# Mutations in a minibinder against an AraC family transcriptional regulator

The target was an AraC family transcriptional regulator from a Calditrichota bacterium.

Target sequence: MKNDFHTLFPLEALYAGIRQNSPPFVEIPETEIPQPQRQLLAHSNDMTPTLESFYRQNIALNVLHKTVTDEYLHRMVTLDCENDEPVLFGAICIHLLQFPEPIRSKTLACRQPLGGILRDHPLPHSSEPLFFFRVLSDAVINRAFGMTQSRWLFGRLNRLLLPDGQPLVEVVEILPETSPK

Starting binder sequence: DNFAIVLDAIFKQYYLMRQYAAGEITKEEVKKKLDEVLEKTKKKVEKRLKELKSEKEKEELKEDLKYLKKLHSSMIDYAENRKGKTFSFDPNQ

Backbone model:
């Protein structure tokens, strides 16, 4: 049954924190995502290894904005290929207390993408894409991707769950406009 | 960061609403828990306002709490009047 609570929650909340309205979005089915974005979004795997496999490069974390509480790490980030080229814009809420050491400390250090930490220190979890969307990029997203004009970009709202269904992460992941290679 | 107090509350409220929409908690439970998050956050904001020296920072934190109160009201209304309605929130109206 489709969830009627439609929001890009981590993105919208983080935009409130920088006192800006979040960009408009339109929910779309998986089949309306063009390639190569579809293969990067329409899966139930962690994003960092997916990007590393696709680009055949290491992926680095770049933090644009961060807020930490006792229970949560909230951040707006890019994931960058080598030469600091951003290939994903992320808005993420991380349930810190659900992570054992050393995952919790490494996550707080913000030196490595969470998906990379979980590859290196496996924790049983599932990835569950909730829906896919196109979003009209704004000044924040444009600056993050080095774009000068607003573009319709594609993304997903995803969550990571423990085997018992407890939440680990909710994340909005937006891909840049893909250039031919 | 002063906004962290409010952002933490927003995070908790959205998780509660997602649980409610998925049928994991009842209407009565979600409303009670949303009220509890707001009340705890009001107390944290009041304490922080007494500690702040900058009038600009005080004004910003008061506006953040106002945003949270509007969001809370919108979520309570959604919980009361669901029946296939999509949740939407416009902080400017």
């Amino acid at each position: 049954m489709k969830n009627d609570f439609h929001t890009l929650f981590p993105l919208e909340a983080l935009y409130a924190g920088i006192r800006q309205n979040s960009p408009p979005f339109v929910e779309i089915p998986e089949t309306e995502i063009p390639q190569p974005q579809r293969q990067l979004l329409a899966h139930s795997n962690d994003m960092t290894p997916t990007l590393e496999s696709f680009y055949r490069q290491n992926i680095a974390l770049n933090v644009l904005h961060k807020t930490v509480t006792d229970e949560y790490l909230h951040r707006m980030v890019t994931l960058d290929c080598e030469n600091d080229e951003p290939v994903l814009f992320g808005a993420i809420c991380i349930h810190l207390l659900q992570f054992p050491e050393p995952i919790r400390s490494k996550t707080l250090a913000c030196r490595q993408p969470l998906g990379g930490i979980l590859r290196d220190h496996p924790l049983p979890h599932s990835s569950e894409p909730l829906f896919f969307f196109r979003v009209l990029s704004d000044a924040v997203i444009n600056r993050a991707f080095g774009m000068t004009q607003s573009r319709w970009l594609f993304g997903r709202l995803n969550r990571l769950l423990l085997p018992d269904g407890q939440p680990l992460v909710e994340v909005v992941e937006i891909l840049p406009e893909t250039s031919p290679k | 960061d002063n906004f962290a107090i409010v952002l933490d509350a927003i995070f908790k409220q959205y998780y509660l609403m997602r649980q409610y929409a998925a049928g994991e908690i009842t209407k009565e439970e979600v409303k009670k828990k949303l009220d509890e998050v707001l009340e705890k956050t009001k107390k944290k904001v009041e304490k922080r306002l007494k500690e702040l020296k900058s009038e600009k920072e005080k004004e910003e934190l008061k506006e953040d709490l106002k945003y949270l109160k509007k969001l809370h009201s919108s979520m309570i209304d959604y919980a009361e009047n669901r029946k296939g309605k999509t949740f939407s929130f416009d902080p400017n109206q």

Binding was never measured; all structures and effects described here were computed predictions.

## Trial 1: Y14V

Tyr14, in the binder's first helix, lay against target Phe5, Thr7 and Phe9. With Y14V swapped in, the binder was predicted to bind about as well as the starting design, which remained the reference (the best design so far). Val14 kept only Phe9, while binder Phe89 gained contact with target Thr7, Phe9 and Glu12, possibly compensating for the missing ring.

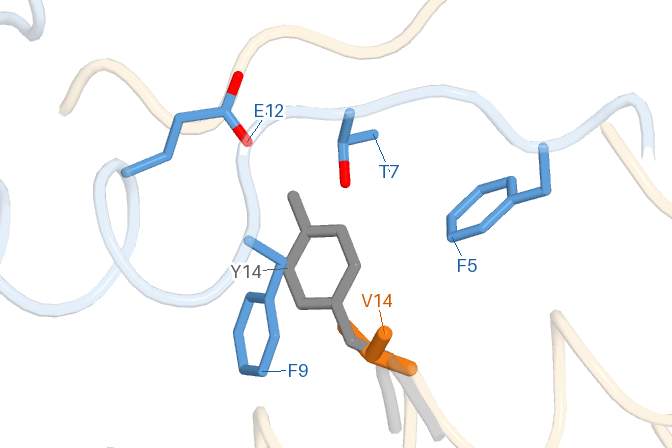
Y14V, with the old side chain in gray, the new one in orange and target Phe5, Thr7, Phe9 and Glu12 in blue. The close-ups each come from a single predicted structure, whose polar contacts are dashed; the text follows the consensus of the predictions, so the two can differ.

## Trial 2: R18H

Binder Arg18, in helix 1, formed a salt bridge with target Glu170. Compared with the reference, the binder carrying R18H showed a large gain in predicted affinity and became the new reference. His18 rested against target Phe9 and Glu170, and the pose shifted, bringing binder Phe11 onto target Leu14 and Thr67 at the expense of some contacts near the binder's N-terminus. The compact ring may have let the helix settle better than the long arginine did.

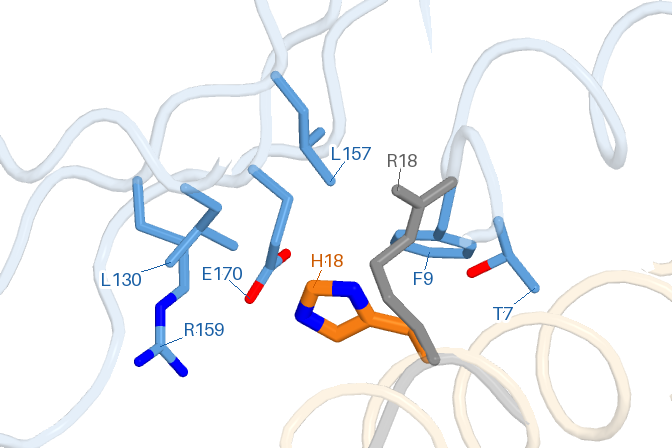
R18H near target Phe9, Arg159 and Glu170, with the old binder laid onto the new pose.

## Trial 3: Y15H and K85R

Binder Tyr15, in helix 1, contacted target Phe9, His95 and Glu170, while loop residue Lys85 made a salt bridge with target Asp4 and a backbone hydrogen bond with target His6. The predicted effect of Y15H with K85R was strongly detrimental, and both were discarded. In a shifted pose, His15 hydrogen-bonded to target His95 and touched Pro167 but lost Phe9 and Glu170, and Arg85 only grazed Asp4. Either loss could have been responsible.

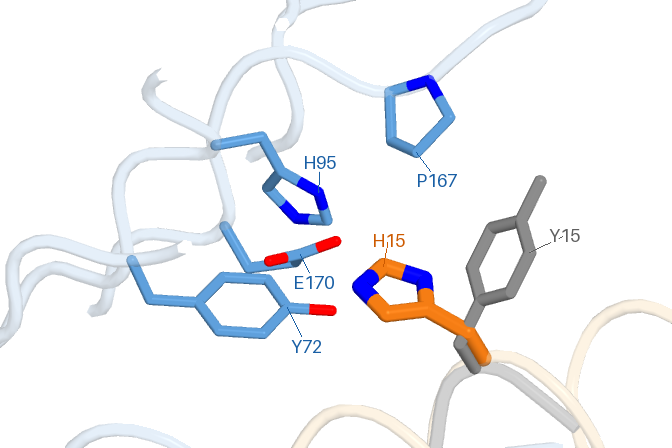
Y15H near target Tyr72, His95, Pro167 and Glu170, with the old binder laid onto the new pose.

## Trial 4: F11H

Binder Phe11, in helix 1, sat among target Ala13, Leu14, Thr67 and His74. Predicted binding went down with F11H, and the reference was kept. The pose shifted, placing His11 against target Phe9, Tyr72, Cys93 and His95, with a hydrogen bond to the last. The polar ring probably suited the nonpolar surface of Ala13 and Leu14 less well than phenylalanine.

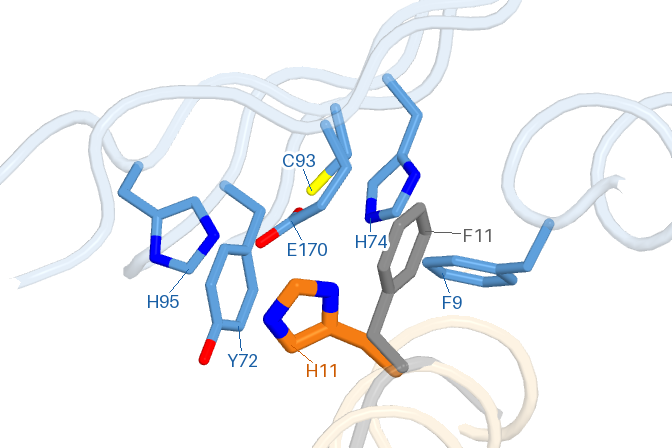
F11H near target Phe9, Tyr72, Cys93 and His95, with the old binder laid onto the new pose.

## Trial 5: Y14F

In the reference pose, binder Tyr14 now touched target Phe9, Glu12, Ala13 and Ala16. Y14F was favorable for predicted binding and was carried forward. Phe14 kept the same neighbors, and the backbone of binder Asp90 gained a hydrogen bond to target Asn21. Removing the hydroxyl may have spared the cost of burying a polar group against a largely nonpolar patch.

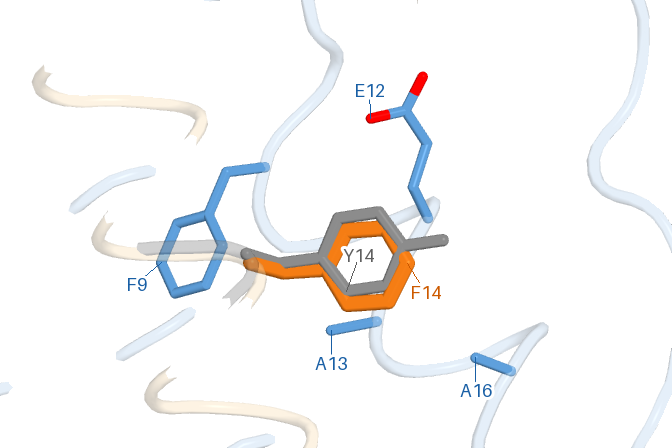
Y14F with target Phe9, Glu12, Ala13 and Ala16.

## Trial 6: E63D

Binder Glu63, in helix 3, made only marginal contact with target Arg19. Swapping in E63D gave a binder predicted to perform much like the reference, so it was not retained. Asp63 formed a salt bridge with Arg19, while binder Tyr15 lost contact with target Glu170. These changes may have offset each other, or the charge pair may have gained little over interacting with water.

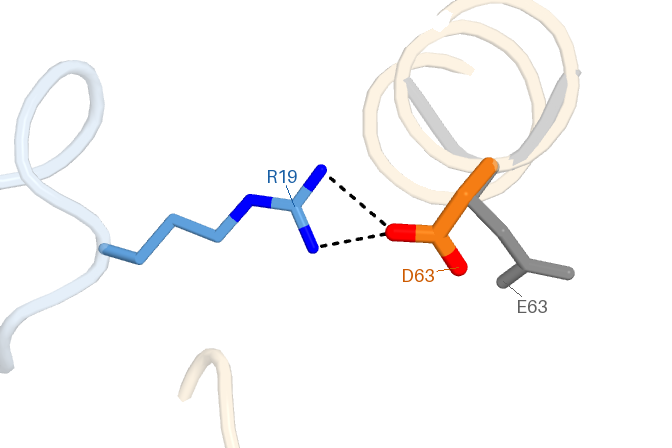
E63D with target Arg19.

## Trial 7: F11V and Y67D

Binder Phe11 contacted target Ala13, Leu14 and His74, while binder Tyr67, in helix 3, lay over target Ala16 and Arg19 and hydrogen-bonded to the Ala16 backbone. Relative to the reference, the binder carrying F11V and Y67D showed a large loss of predicted affinity and was dropped. Val11 reached only His74, and Asp67 had no persistent partner. Lost aromatic packing was the likely cause, although the two mutations could not be separated.

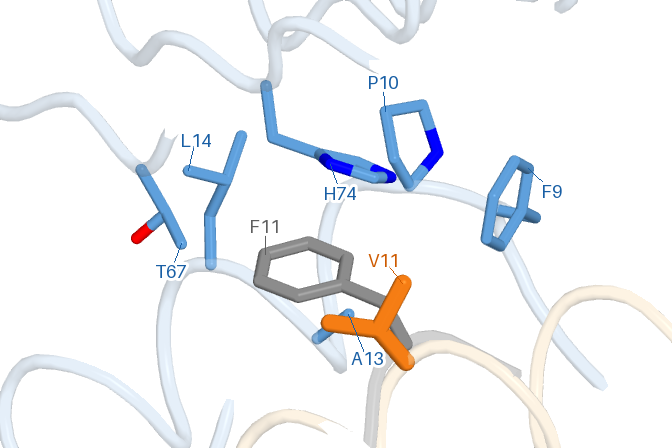
F11V with target Ala13, Leu14, Thr67 and His74.

## Trial 8: T86A

Thr86, in the binder's C-terminal loop, leaned on target Phe25. The effect of T86A on modelled binding was detrimental, and threonine was kept. Ala86 merely brushed target His6, binder Tyr20 and Tyr78 lost contact with target Phe5, and Tyr20 lost its backbone hydrogen bond to target Asn3. The branched threonine may have helped hold the loop beside the target's N-terminal segment.

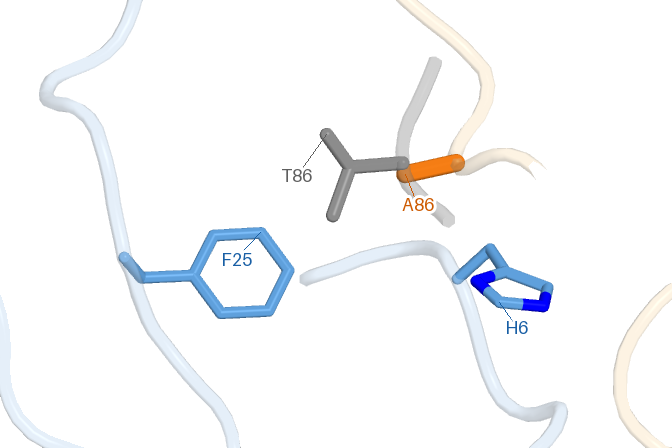
T86A with target His6 and Phe25.

## Trial 9: Y78F

Binder Tyr78, in helix 3, rested against target Phe5. Predicted binding stayed about level with Y78F, and the reference was unchanged. Phe78 preserved that contact, suggesting that the hydroxyl contributed little. Binder Asp90 lost its interactions with target Asn21 at no evident cost.

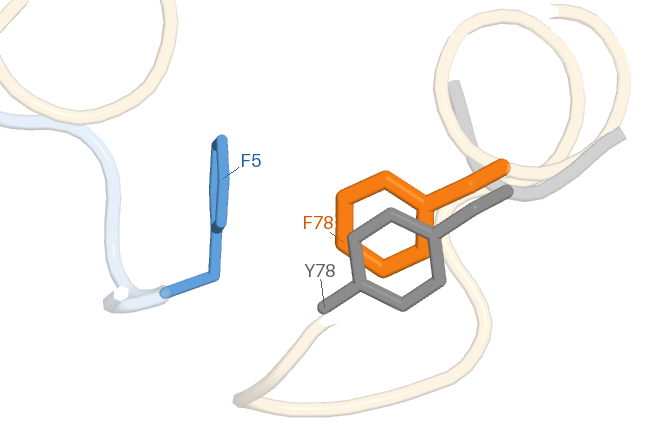
Y78F with target Phe5.

## Trial 10: L7I and Y78R

Binder Leu7, in helix 1, touched target Thr67, and binder Tyr78 touched target Phe5. Together, L7I and Y78R were unfavorable for computed binding, and neither was adopted. Ile7 kept Thr67 and added target Gly17, which binder Phe3 lost. Arg78 only skimmed target Phe5, His6 and Thr7, and the binder's loop lost its links to target His6 and Phe25. Replacing a ring with a charged chain beside Phe5 plausibly hurt, but L7I may also have contributed.

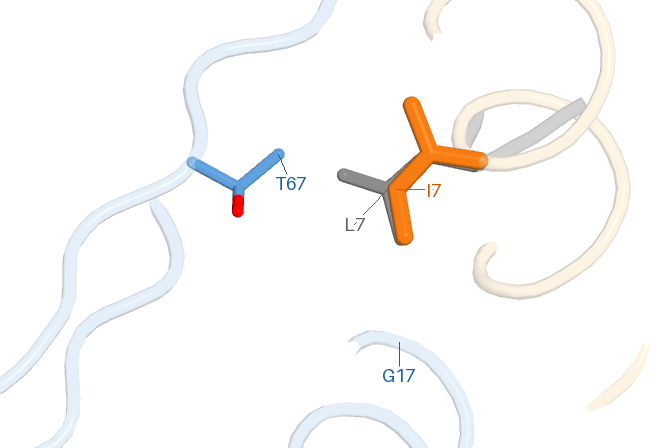
L7I with target Gly17 and Thr67.

## Trial 11: K85Q

Binder Lys85 shared a backbone-to-backbone hydrogen bond with target His6. With K85Q swapped in, the design ended up a weaker binder in the prediction and was set aside. Gln85 was left with slight contact to His6, and binder Arg82 lost contact with target Phe5, among other losses. Although a backbone bond needs no particular side chain, lysine's charge may have helped position the loop near target Asp4.

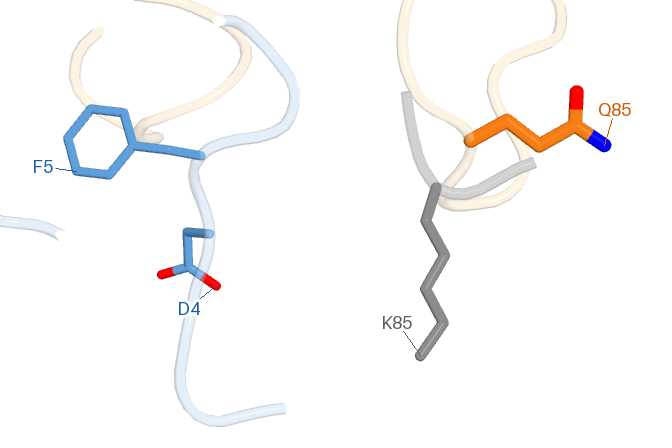
K85Q with target Asp4 and Phe5.

## Trial 12: A22Q and P91V

Binder Ala22, in helix 1, lightly touched target Lys2 and Asn3, and loop residue Pro91 lay against target Arg19, Gln20 and Asn21. Compared with the reference, the binder carrying A22Q and P91V gained predicted affinity, and both mutations were carried forward. Gln22 only grazed target Met1, Lys2 and Leu130. Val91 kept proline's neighbors and took over from binder Asp90 in making a backbone hydrogen bond to Asn21. Valine has the backbone NH that proline lacks, which could explain the gain, but neither mutation was tested alone.

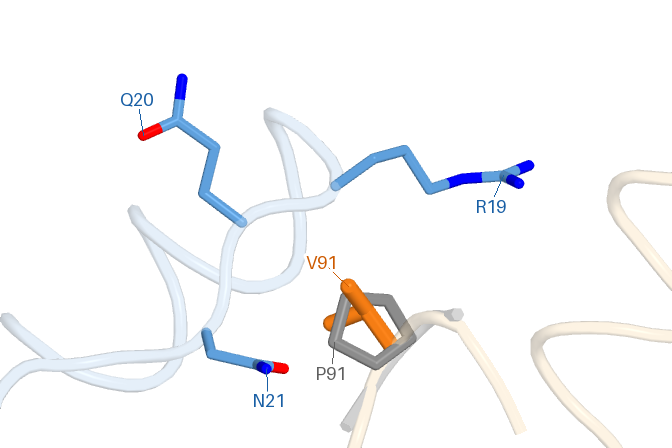
P91V with target Arg19, Gln20 and Asn21.

## Trial 13: A21R and Q22M

Binder Ala21, in helix 1, sat against target Phe5 and shared a backbone hydrogen bond with target Asn3, while neighboring Gln22 had only glancing contacts. The predicted effect of A21R with Q22M was severely detrimental, and the pair was rejected. Met22 engaged target Leu130, but Arg21 lost the Asn3 bond and hardly met target Asp4, Phe5 or His6. Binder Tyr20 and Arg82 also lost hydrogen bonds to this segment. Arginine may have been too bulky here, though its effect was not isolated.

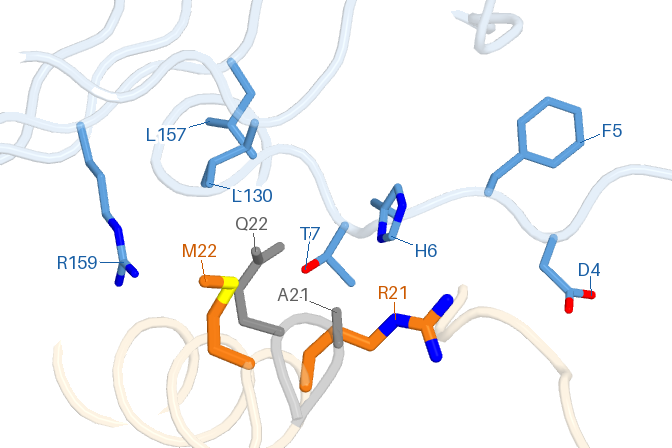
A21R and Q22M with target Asp4, Phe5, His6 and Leu130.

## Trial 14: F87Q

Phe87, in the binder's C-terminal loop, made only faint contact with target His6 and Glu12. Modelled binding fell with F87Q, so phenylalanine stayed. Gln87 had no stable target contact, and binder Tyr20, Ala21 and Arg82 lost interactions with target Asn3 and Asp4. The direct contacts of Phe87 did not explain the result; its ring may have supported the binder's own structure.

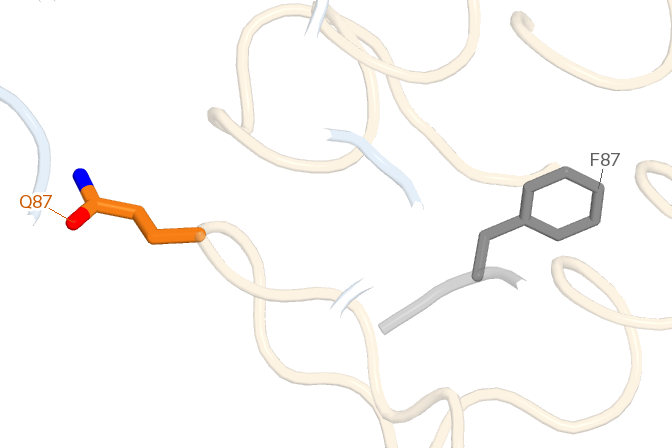
F87Q, with the old binder laid onto the new pose and no target residue close enough to be drawn.

## Trial 15: Y20I

Binder Tyr20, in helix 1, contacted target Asn3 and Phe5, and its backbone hydrogen-bonded to Asn3. Y20I proved unfavorable for predicted binding and was not kept. Ile20 retained only Phe5, and polar links from binder Ala21, Arg82 and Lys85 to target Asn3 and Asp4 disappeared. The shorter, branched side chain probably gave the target's N-terminal segment less support.

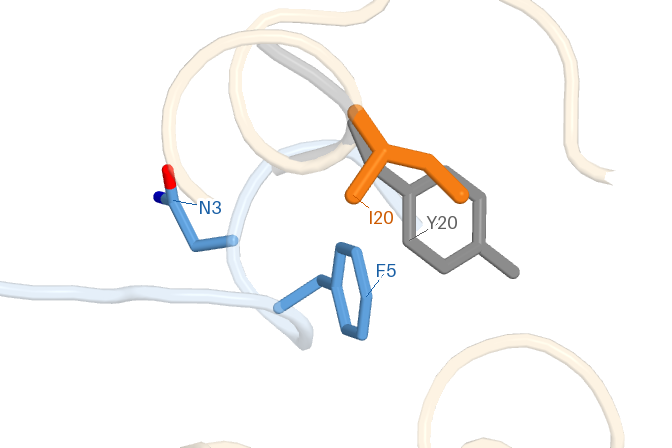
Y20I with target Asn3 and Phe5.

## Trial 16: Y67W and R82F

Binder Tyr67 covered target Ala16 and Arg19, and loop residue Arg82 lay against target Phe5; they hydrogen-bonded to the target backbone at Ala16 and Asp4, respectively. Swapping in Y67W and R82F left a much weaker predicted binder, and the reference stood. Trp67 scarcely reached Ala16, and Phe82 held no lasting contact. The new rings apparently could not reproduce that combination of packing and hydrogen bonding, though the share of each was unknown.

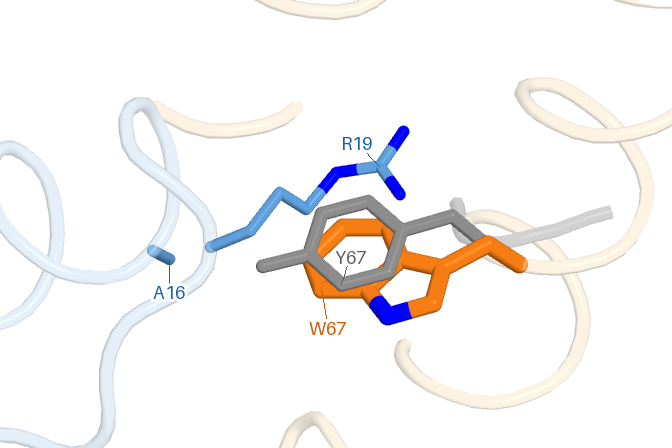
Y67W with target Ala16 and Arg19.

## The design carrying Y14F, R18H, A22Q and P91V

The best design came from trial 12. It was predicted to bind far better than the starting design, and its interface was modelled with confidence.

Final binder sequence: DNFAIVLDAIFKQFYLMHQYAQGEITKEEVKKKLDEVLEKTKKKVEKRLKELKSEKEKEELKEDLKYLKKLHSSMIDYAENRKGKTFSFDVNQ

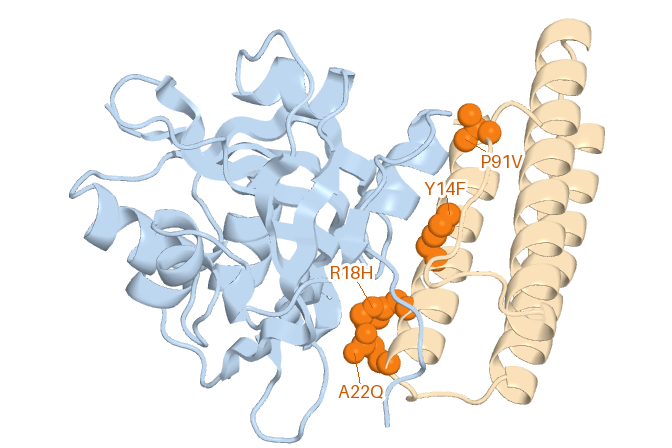
The final complex, with the target in pale blue, the binder in pale orange and side chains that differ from the start as orange spheres.

The predictions favored a binder helix that presented rings to the target surface around Phe9, Ala13, Leu14 and Ala16: phenylalanine at positions 11 and 14, probably tyrosine at 15, and histidine rather than arginine at 18. They also favored a firm hold on target Asn3 to His6, through binder Tyr20, a small residue at 21, either tyrosine or phenylalanine at 78, and Arg82 and Lys85, with apparent support from Thr86 and Phe87. Near target Ala16 to Asn21, the preferred design had Tyr67 and a backbone free to hydrogen-bond at 91. The evidence for positions 15, 21, 67, 82 and 91 came only from paired mutations.

The predictions argued against a polar ring at binder position 11, against removing the charge at 85, and against loosening the residues around the target's N-terminal segment, even those with little direct contact. An added salt bridge to target Arg19 brought no predicted benefit.